# Editing a minibinder against a Lactobacillus aminopeptidase P family protein

The target is an aminopeptidase P family N-terminal domain-containing protein from Lactobacillus, and the sequence here may be just one domain of it. The binder is a helical minibinder of 75 residues.

Target sequence: MKEERKLTWEEHLAALTSYLDEKGIDLAYVAEPVDIAYLTGYSSWTEERVFALLVSRTGQALLLAPAINEGEVKQTSWADRACFYQDGENPWEKAKKRMTAWPKGFWALEARAVTLSHYRAIKEVFPEANLAADISTWLARQRMIKSPAEIEKLQAAGRLADQALDLAFAADLPF

Starting binder: SIEEYVNSLLAEAGAKIEKLYKAGAFKSKEDFRNNLKLQIIKVANKVLKKDPNIDQDELLAKLTPFAKEMMKLIQ

Predicted structure:
Amino acid sequence: MKEERKLTWEEHLAALTSYLDEKGIDLAYVAEPVDIAYLTGYSSWTEERVFALLVSRTGQALLLAPAINEGEVKQTSWADRACFYQDGENPWEKAKKRMTAWPKGFWALEARAVTLSHYRAIKEVFPEANLAADISTWLARQRMIKSPAEIEKLQAAGRLADQALDLAFAADLPF
Amino acid sequence: SIEEYVNSLLAEAGAKIEKLYKAGAFKSKEDFRNNLKLQIIKVANKVLKKDPNIDQDELLAKLTPFAKEMMKLIQ
Repeated sequence: MKEERKLTWEEHLAALTSYLDEKGIDLAYVAEPVDIAYLTGYSSWTEERVFALLVSRTGQALLLAPAINEGEVKQTSWADRACFYQDGENPWEKAKKRMTAWPKGFWALEARAVTLSHYRAIKEVFPEANLAADISTWLARQRMIKSPAEIEKLQAAGRLADQALDLAFAADLPF
Repeated sequence: SIEEYVNSLLAEAGAKIEKLYKAGAFKSKEDFRNNLKLQIIKVANKVLKKDPNIDQDELLAKLTPFAKEMMKLIQ
């Protein structure tokens, strides 16, 4: 059960990175809680605090969350891919320190979820970033009902990846 | 051929991972593994879309050596 849900969000994340690569978009900024859950398997309601997922076309991902979420996030597979910020800190400055080698020149924002004030704050932290693309409509379409055959194929890809990595790690043991 | 398609996808993924690794893009072995897993999922998705009836054991037999080769970067 939990492994199948984990594989499901990993397939969704892989699809996002493929889309970004195909469109020449360096980075997606995902801000809607339902879309973050779709891509990470973790959800939280943060009415006034920044809660976002940053995903690069090269597959790097960072969950940007308030420090109050740390306990919950650390119980997920996102423990090592999260950036936590305290009240009073600039969350995007803190995230930027984790993104040194990321492609980040051309972004797709979730325009339906990102406020004008957050847009401006992001632009101040990343002044060289082109923030012109929108990811909202694409994400909404990805969450539409999939056929049983489509679900089976997504699960198969996840299983094949897990199996390949398990075999590769076993072969790397020094003995 | 489907075999040529698989090989071309793996070559592209490998070149990208190697370039990112040499540029210092990965902060830990887990970060590298997560990215490698996503790349393998992307390849498998494309292959299964192009040939839904492919023998999955044969696909695994190509994915496994690729994963082993990439893992050598972080030994």

The site includes the target's helix around E10 to D21, a loop and strand at R57 to Q60, a loop carrying D80 and R81, and a helical stretch from K153 to D172. The binder meets it mainly with helices 2 and 3.

Every structure and every effect on binding described here comes from computation, not experiment. Each mutant is made from the working design, the best so far, and compared with it.

## Helix 2 and the target's helices and loops

The L48F mutant will presumably bind on par with the working design. In binder helix 2, L48 rests against target A156 and A157. The larger phenylalanine keeps these and reaches K153 and L160. Elsewhere, binder I41 gains target A157 and G158, but binder P52 loses K153 and binder E12 comes near the like-charged target D21. Gains and losses may cancel, and L48 stays.

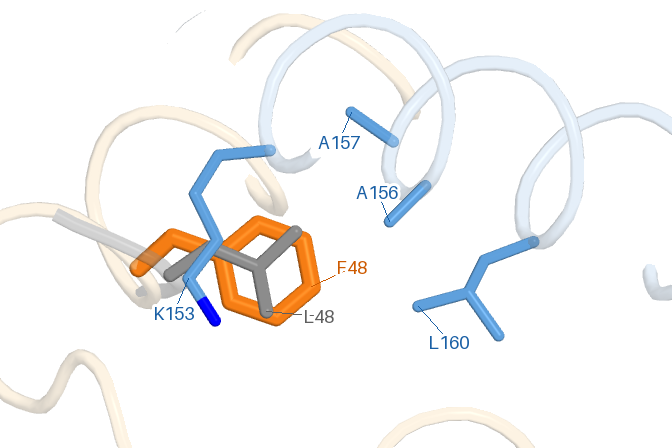
L48F beside target K153, A156, A157 and L160, with the old side chain gray, the new one orange and target residues blue. Here and below, any dashes link polar atoms that lie close in one sampled model; a bond that most other predictions lack is treated as absent in the text.

N34A in the binder likely makes for better binding. Asparagine and alanine at this helix 2 position both lie against target R81, so the contacts do not explain the gain. Possibly a compact nonpolar side chain fits beside the arginine more easily than an amide, which must shed water to do so. N34A enters the working design.

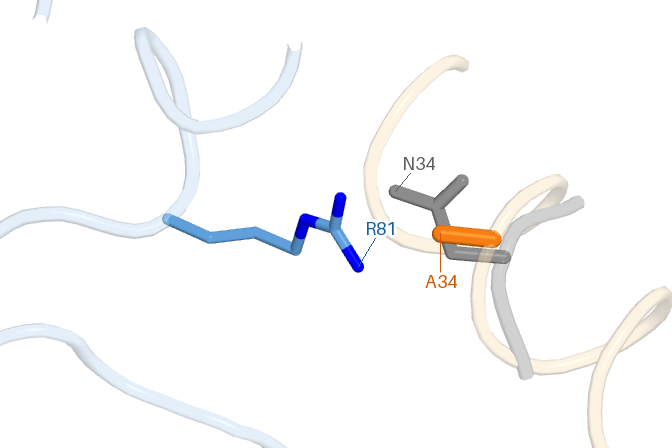
N34A next to target R81.

Q39H, placed in the working design, seems favorable to predicted binding. Binder Q39, in helix 2, hydrogen bonds to the backbone of target T58, and histidine does the same. Its ring has fewer rotatable bonds and may hold that geometry at less cost, though the contacts show no difference. The working design now carries N34A/Q39H.

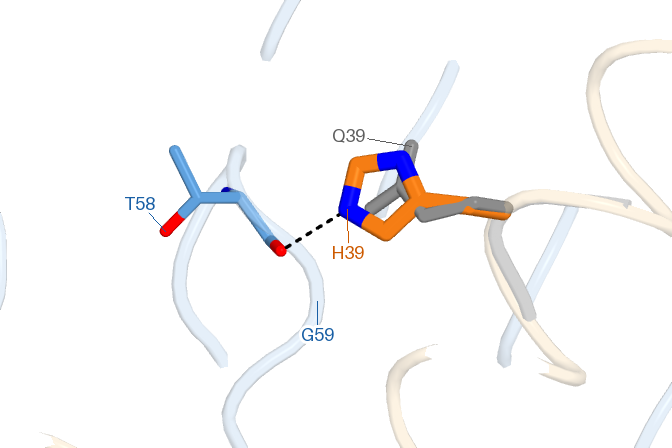
Q39H with target T58 and G59.

## Helices 2 and 3 along the edges of the site

The K68M mutant's predicted binding parallels that of the working design. Binder K68, in helix 3, lies along target A168 and A171. Methionine keeps A168 but gives up A171, and binder L60 loses target L167. The lysine's charge appears dispensable when another long, flexible chain takes its place. K68 is kept.

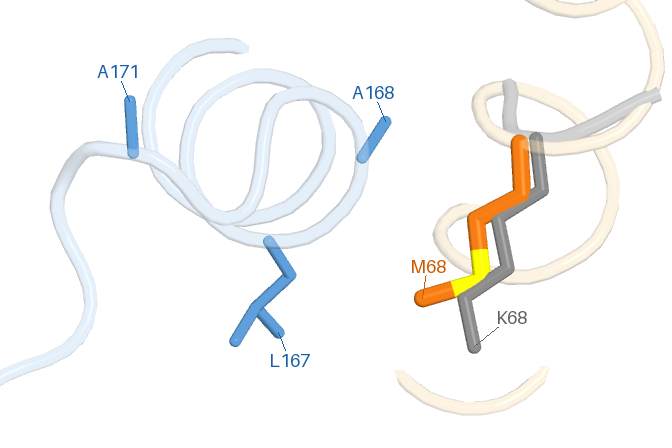
K68M near target L167, A168 and A171.

The predicted consequence of K42R is strengthened binding. In binder helix 2, K42 sits against target A14, T17 and S18. Arginine preserves all of that while adding a salt bridge to target D21 and a hydrogen bond to the backbone of target R57. Its longer reach and broad guanidinium group probably let it engage the helix and the neighboring loop at once. The working design becomes N34A/Q39H/K42R.

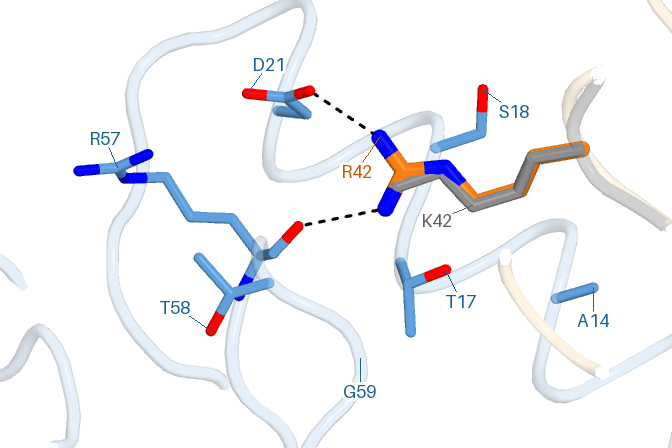
K42R among target A14, T17, S18, D21, R57, T58 and G59.

Predicted affinity after M71S is essentially unchanged. Binder M71, in helix 3, touches target F169, as does the much smaller serine. Meanwhile binder L36 gains F169, and binder R33 gains contact with target L165 and a salt bridge to D166. These neighbors may make up for the lost bulk. M71 stays.

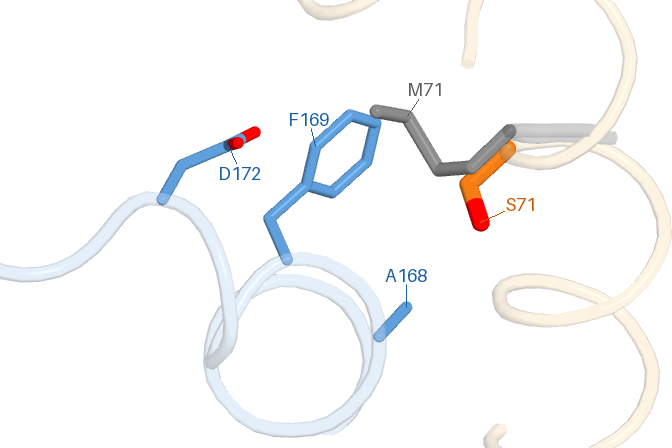
M71S with target A168, F169 and D172.

The D31A mutant will presumably bind about as well as the working design. Binder D31, early in helix 2, only grazes target R81, and alanine is just as peripheral. Binder S28 picks up contact with target D80. An acid near an arginine can look useful, but this one forms no salt bridge and seems to contribute little. The edit is not carried forward.

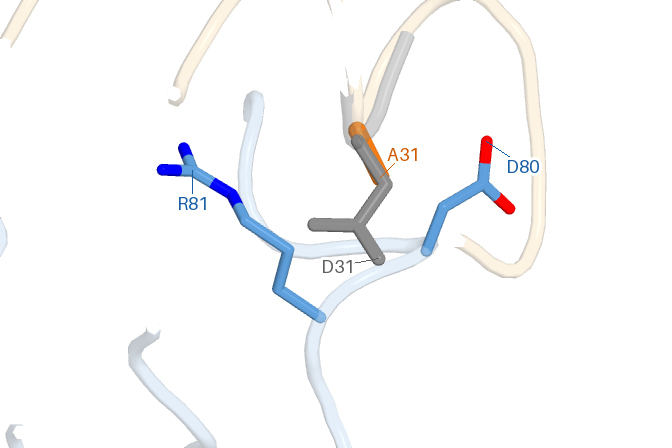
D31A near target D80 and R81.

K68L in the binder likely makes for poorer binding. Leucine loses the lysine's contacts with target A168 and A171 and touches L173 instead. Methionine, which is tolerated here, holds on to A168. The position therefore seems to suit a long, unbranched chain that can lie along the target helix, and hydrophobicity alone is not enough. K68 remains.

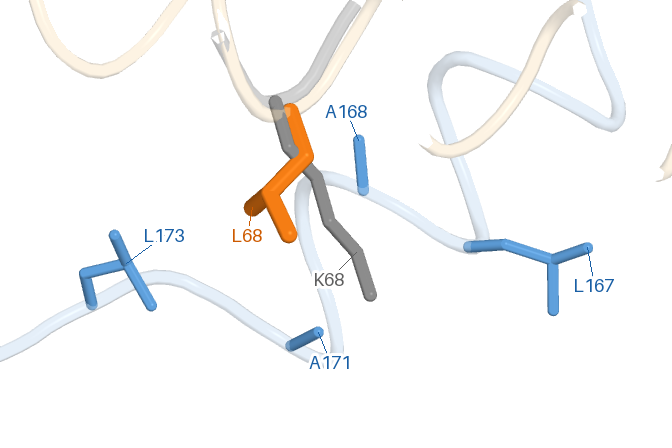
K68L with target L167, A168, A171 and L173.

## The middle of the interface

A44L, placed in the working design, appears unfavorable to predicted binding. Binder A44, in helix 2, faces target A157, and leucine extends to L160 and A161 as well. Farther away, binder I41 loses target E10 and binder L20 loses target Q60. Binder R42 trades packing for a hydrogen bond at target S18, and binder R33 gains a salt bridge to target D166. This spread of changes suggests that the bulkier residue nudges the helix out of its close fit. A44 is retained.

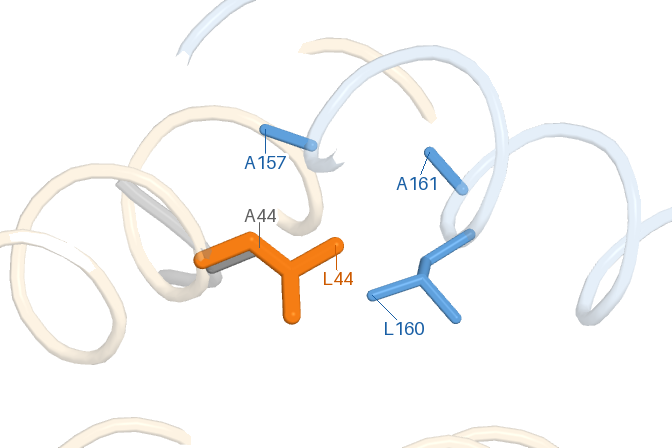
A44L facing target A157, L160 and A161.

The L48F mutant, now made on the N34A/Q39H/K42R background, is again predicted to parallel the working design. Phenylalanine once more adds target K153 and L160 to the leucine's A156 and A157, and this time binder K37 gains target A161. The position evidently has room for a ring, but a wider footprint brings no clear computed benefit in either background. L48 stays.

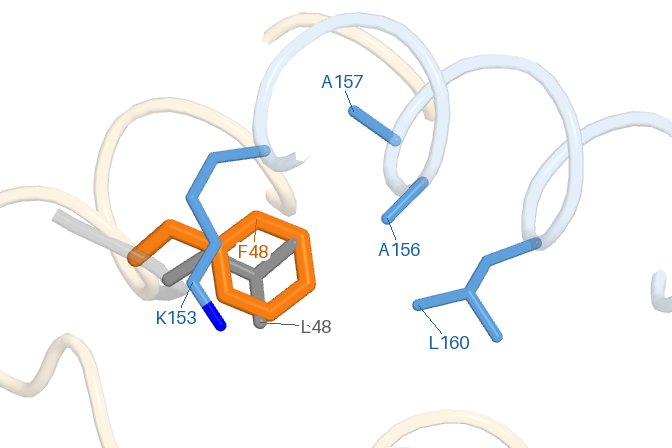
L48F in the later background, with target K153, A156, A157 and L160.

The predicted consequence of I40E is weakened binding. Binder I40, in helix 2, nestles against target A161 and L165. Glutamate touches the same residues, and binder L63 gains target L160. The likely problem is chemical: a carboxylate on this nonpolar patch gives up water and finds no positive partner in return. I40 is kept.

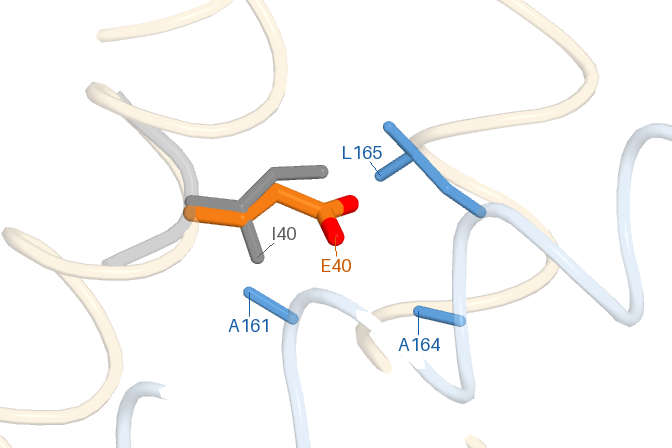
I40E against target A161, A164 and L165.

Predicted affinity after K37E is sharply reduced. Binder K37, in helix 2, forms salt bridges with target E10 and D162 while its chain rests on E10 and L165. Glutamate keeps the L165 contact but puts a negative charge beside those same acids. Attraction turning into repulsion most likely accounts for the size of the loss. K37 stays.

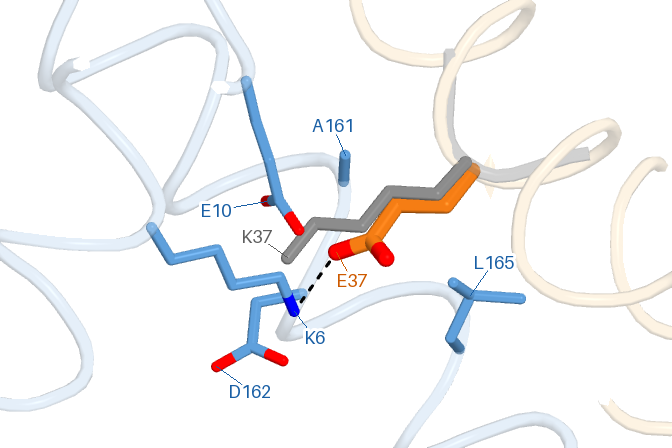
K37E among target K6, E10, A161, D162 and L165.

## The binder's C-terminus, the R81 loop and target L160

The Q75L mutant will presumably show binding on par with the working design. Q75, the binder's last residue, only brushes target D172, and leucine makes no lasting contact with the target at all. A hydrophobic side chain probably has little to offer where it finds no surface to settle on. Q75 is retained.

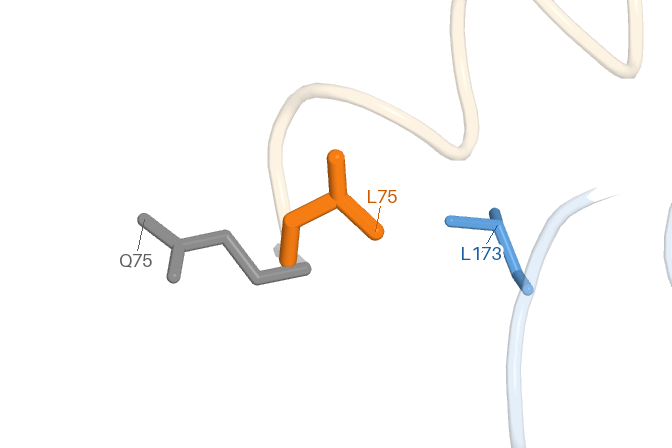
Q75L near target L173.

A34P in the binder likely leaves binding level with the working design. Proline lies against target R81 just as alanine does. Binder E30 gains contact with target D80 and binder N35 with target G59, while binder S28 loses its hydrogen bond to D80. Proline often disturbs helices, yet the model tolerates it here, consistent with a preference for a compact nonpolar residue. A34 stays.

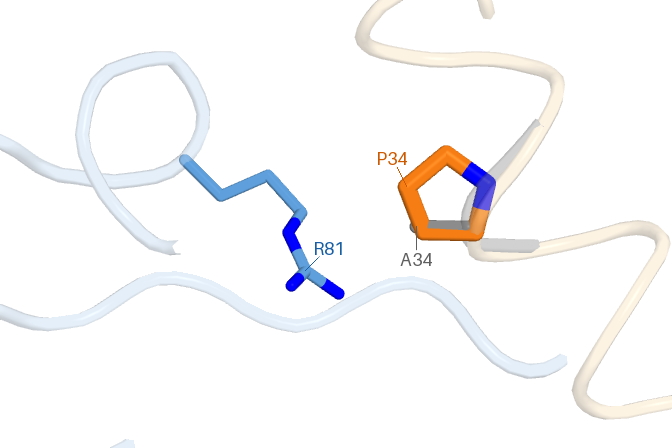
A34P next to target R81.

L59E, placed in the working design, appears strongly unfavorable to predicted binding. Binder L59, in helix 3, meets target L160 in a leucine-to-leucine contact. Glutamate still touches L160, so the contacts alone do not explain the drop. As at binder position 40, the probable cost is an unpaired charge against a hydrophobic surface. L59 is kept.

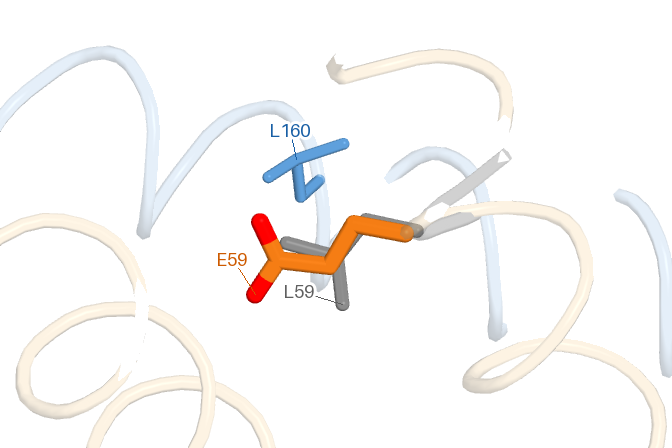
L59E against target L160.

## What the target wants from a binder

The best design overall is N34A/Q39H/K42R. It is predicted to bind far better than the starting binder, and its interface is modelled with confidence.

Final binder: SIEEYVNSLLAEAGAKIEKLYKAGAFKSKEDFRANLKLHIIRVANKVLKKDPNIDQDELLAKLTPFAKEMMKLIQ

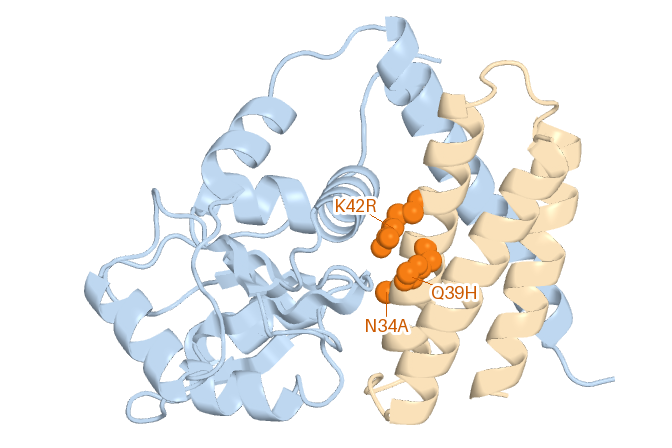
The whole final complex, with the target pale blue, the binder pale orange and the side chains that differ from the start as orange spheres.

The predictions favor a hydrophobic center flanked by well-placed polar groups. Binder I40 and L59 should stay nonpolar to cover target L160, A161 and L165. Binder L36, L38, I41 and L60 also make nonpolar contacts, although no edit tests them. Binder position 44 does better small, as alanine opposite target A157.

The target's acids call for positive partners: lysine at binder position 37 for E10 and D162, and arginine at 42 for D21 and the R57 backbone. Histidine is favored over glutamine at binder position 39, by the target's T58 backbone. A compact nonpolar residue suits position 34 beside target R81, and a long, unbranched one suits position 68 along target A168. Binder positions 31, 48, 71 and 75 accept the substitutions tried with little predicted change.

The models argue most strongly against glutamate at binder positions 37 and 59, and also against glutamate at 40 and leucine at 44 or 68. Touching more of this target does not by itself improve predicted binding, which appears to depend on matching each side chain's charge and shape to the surface it faces.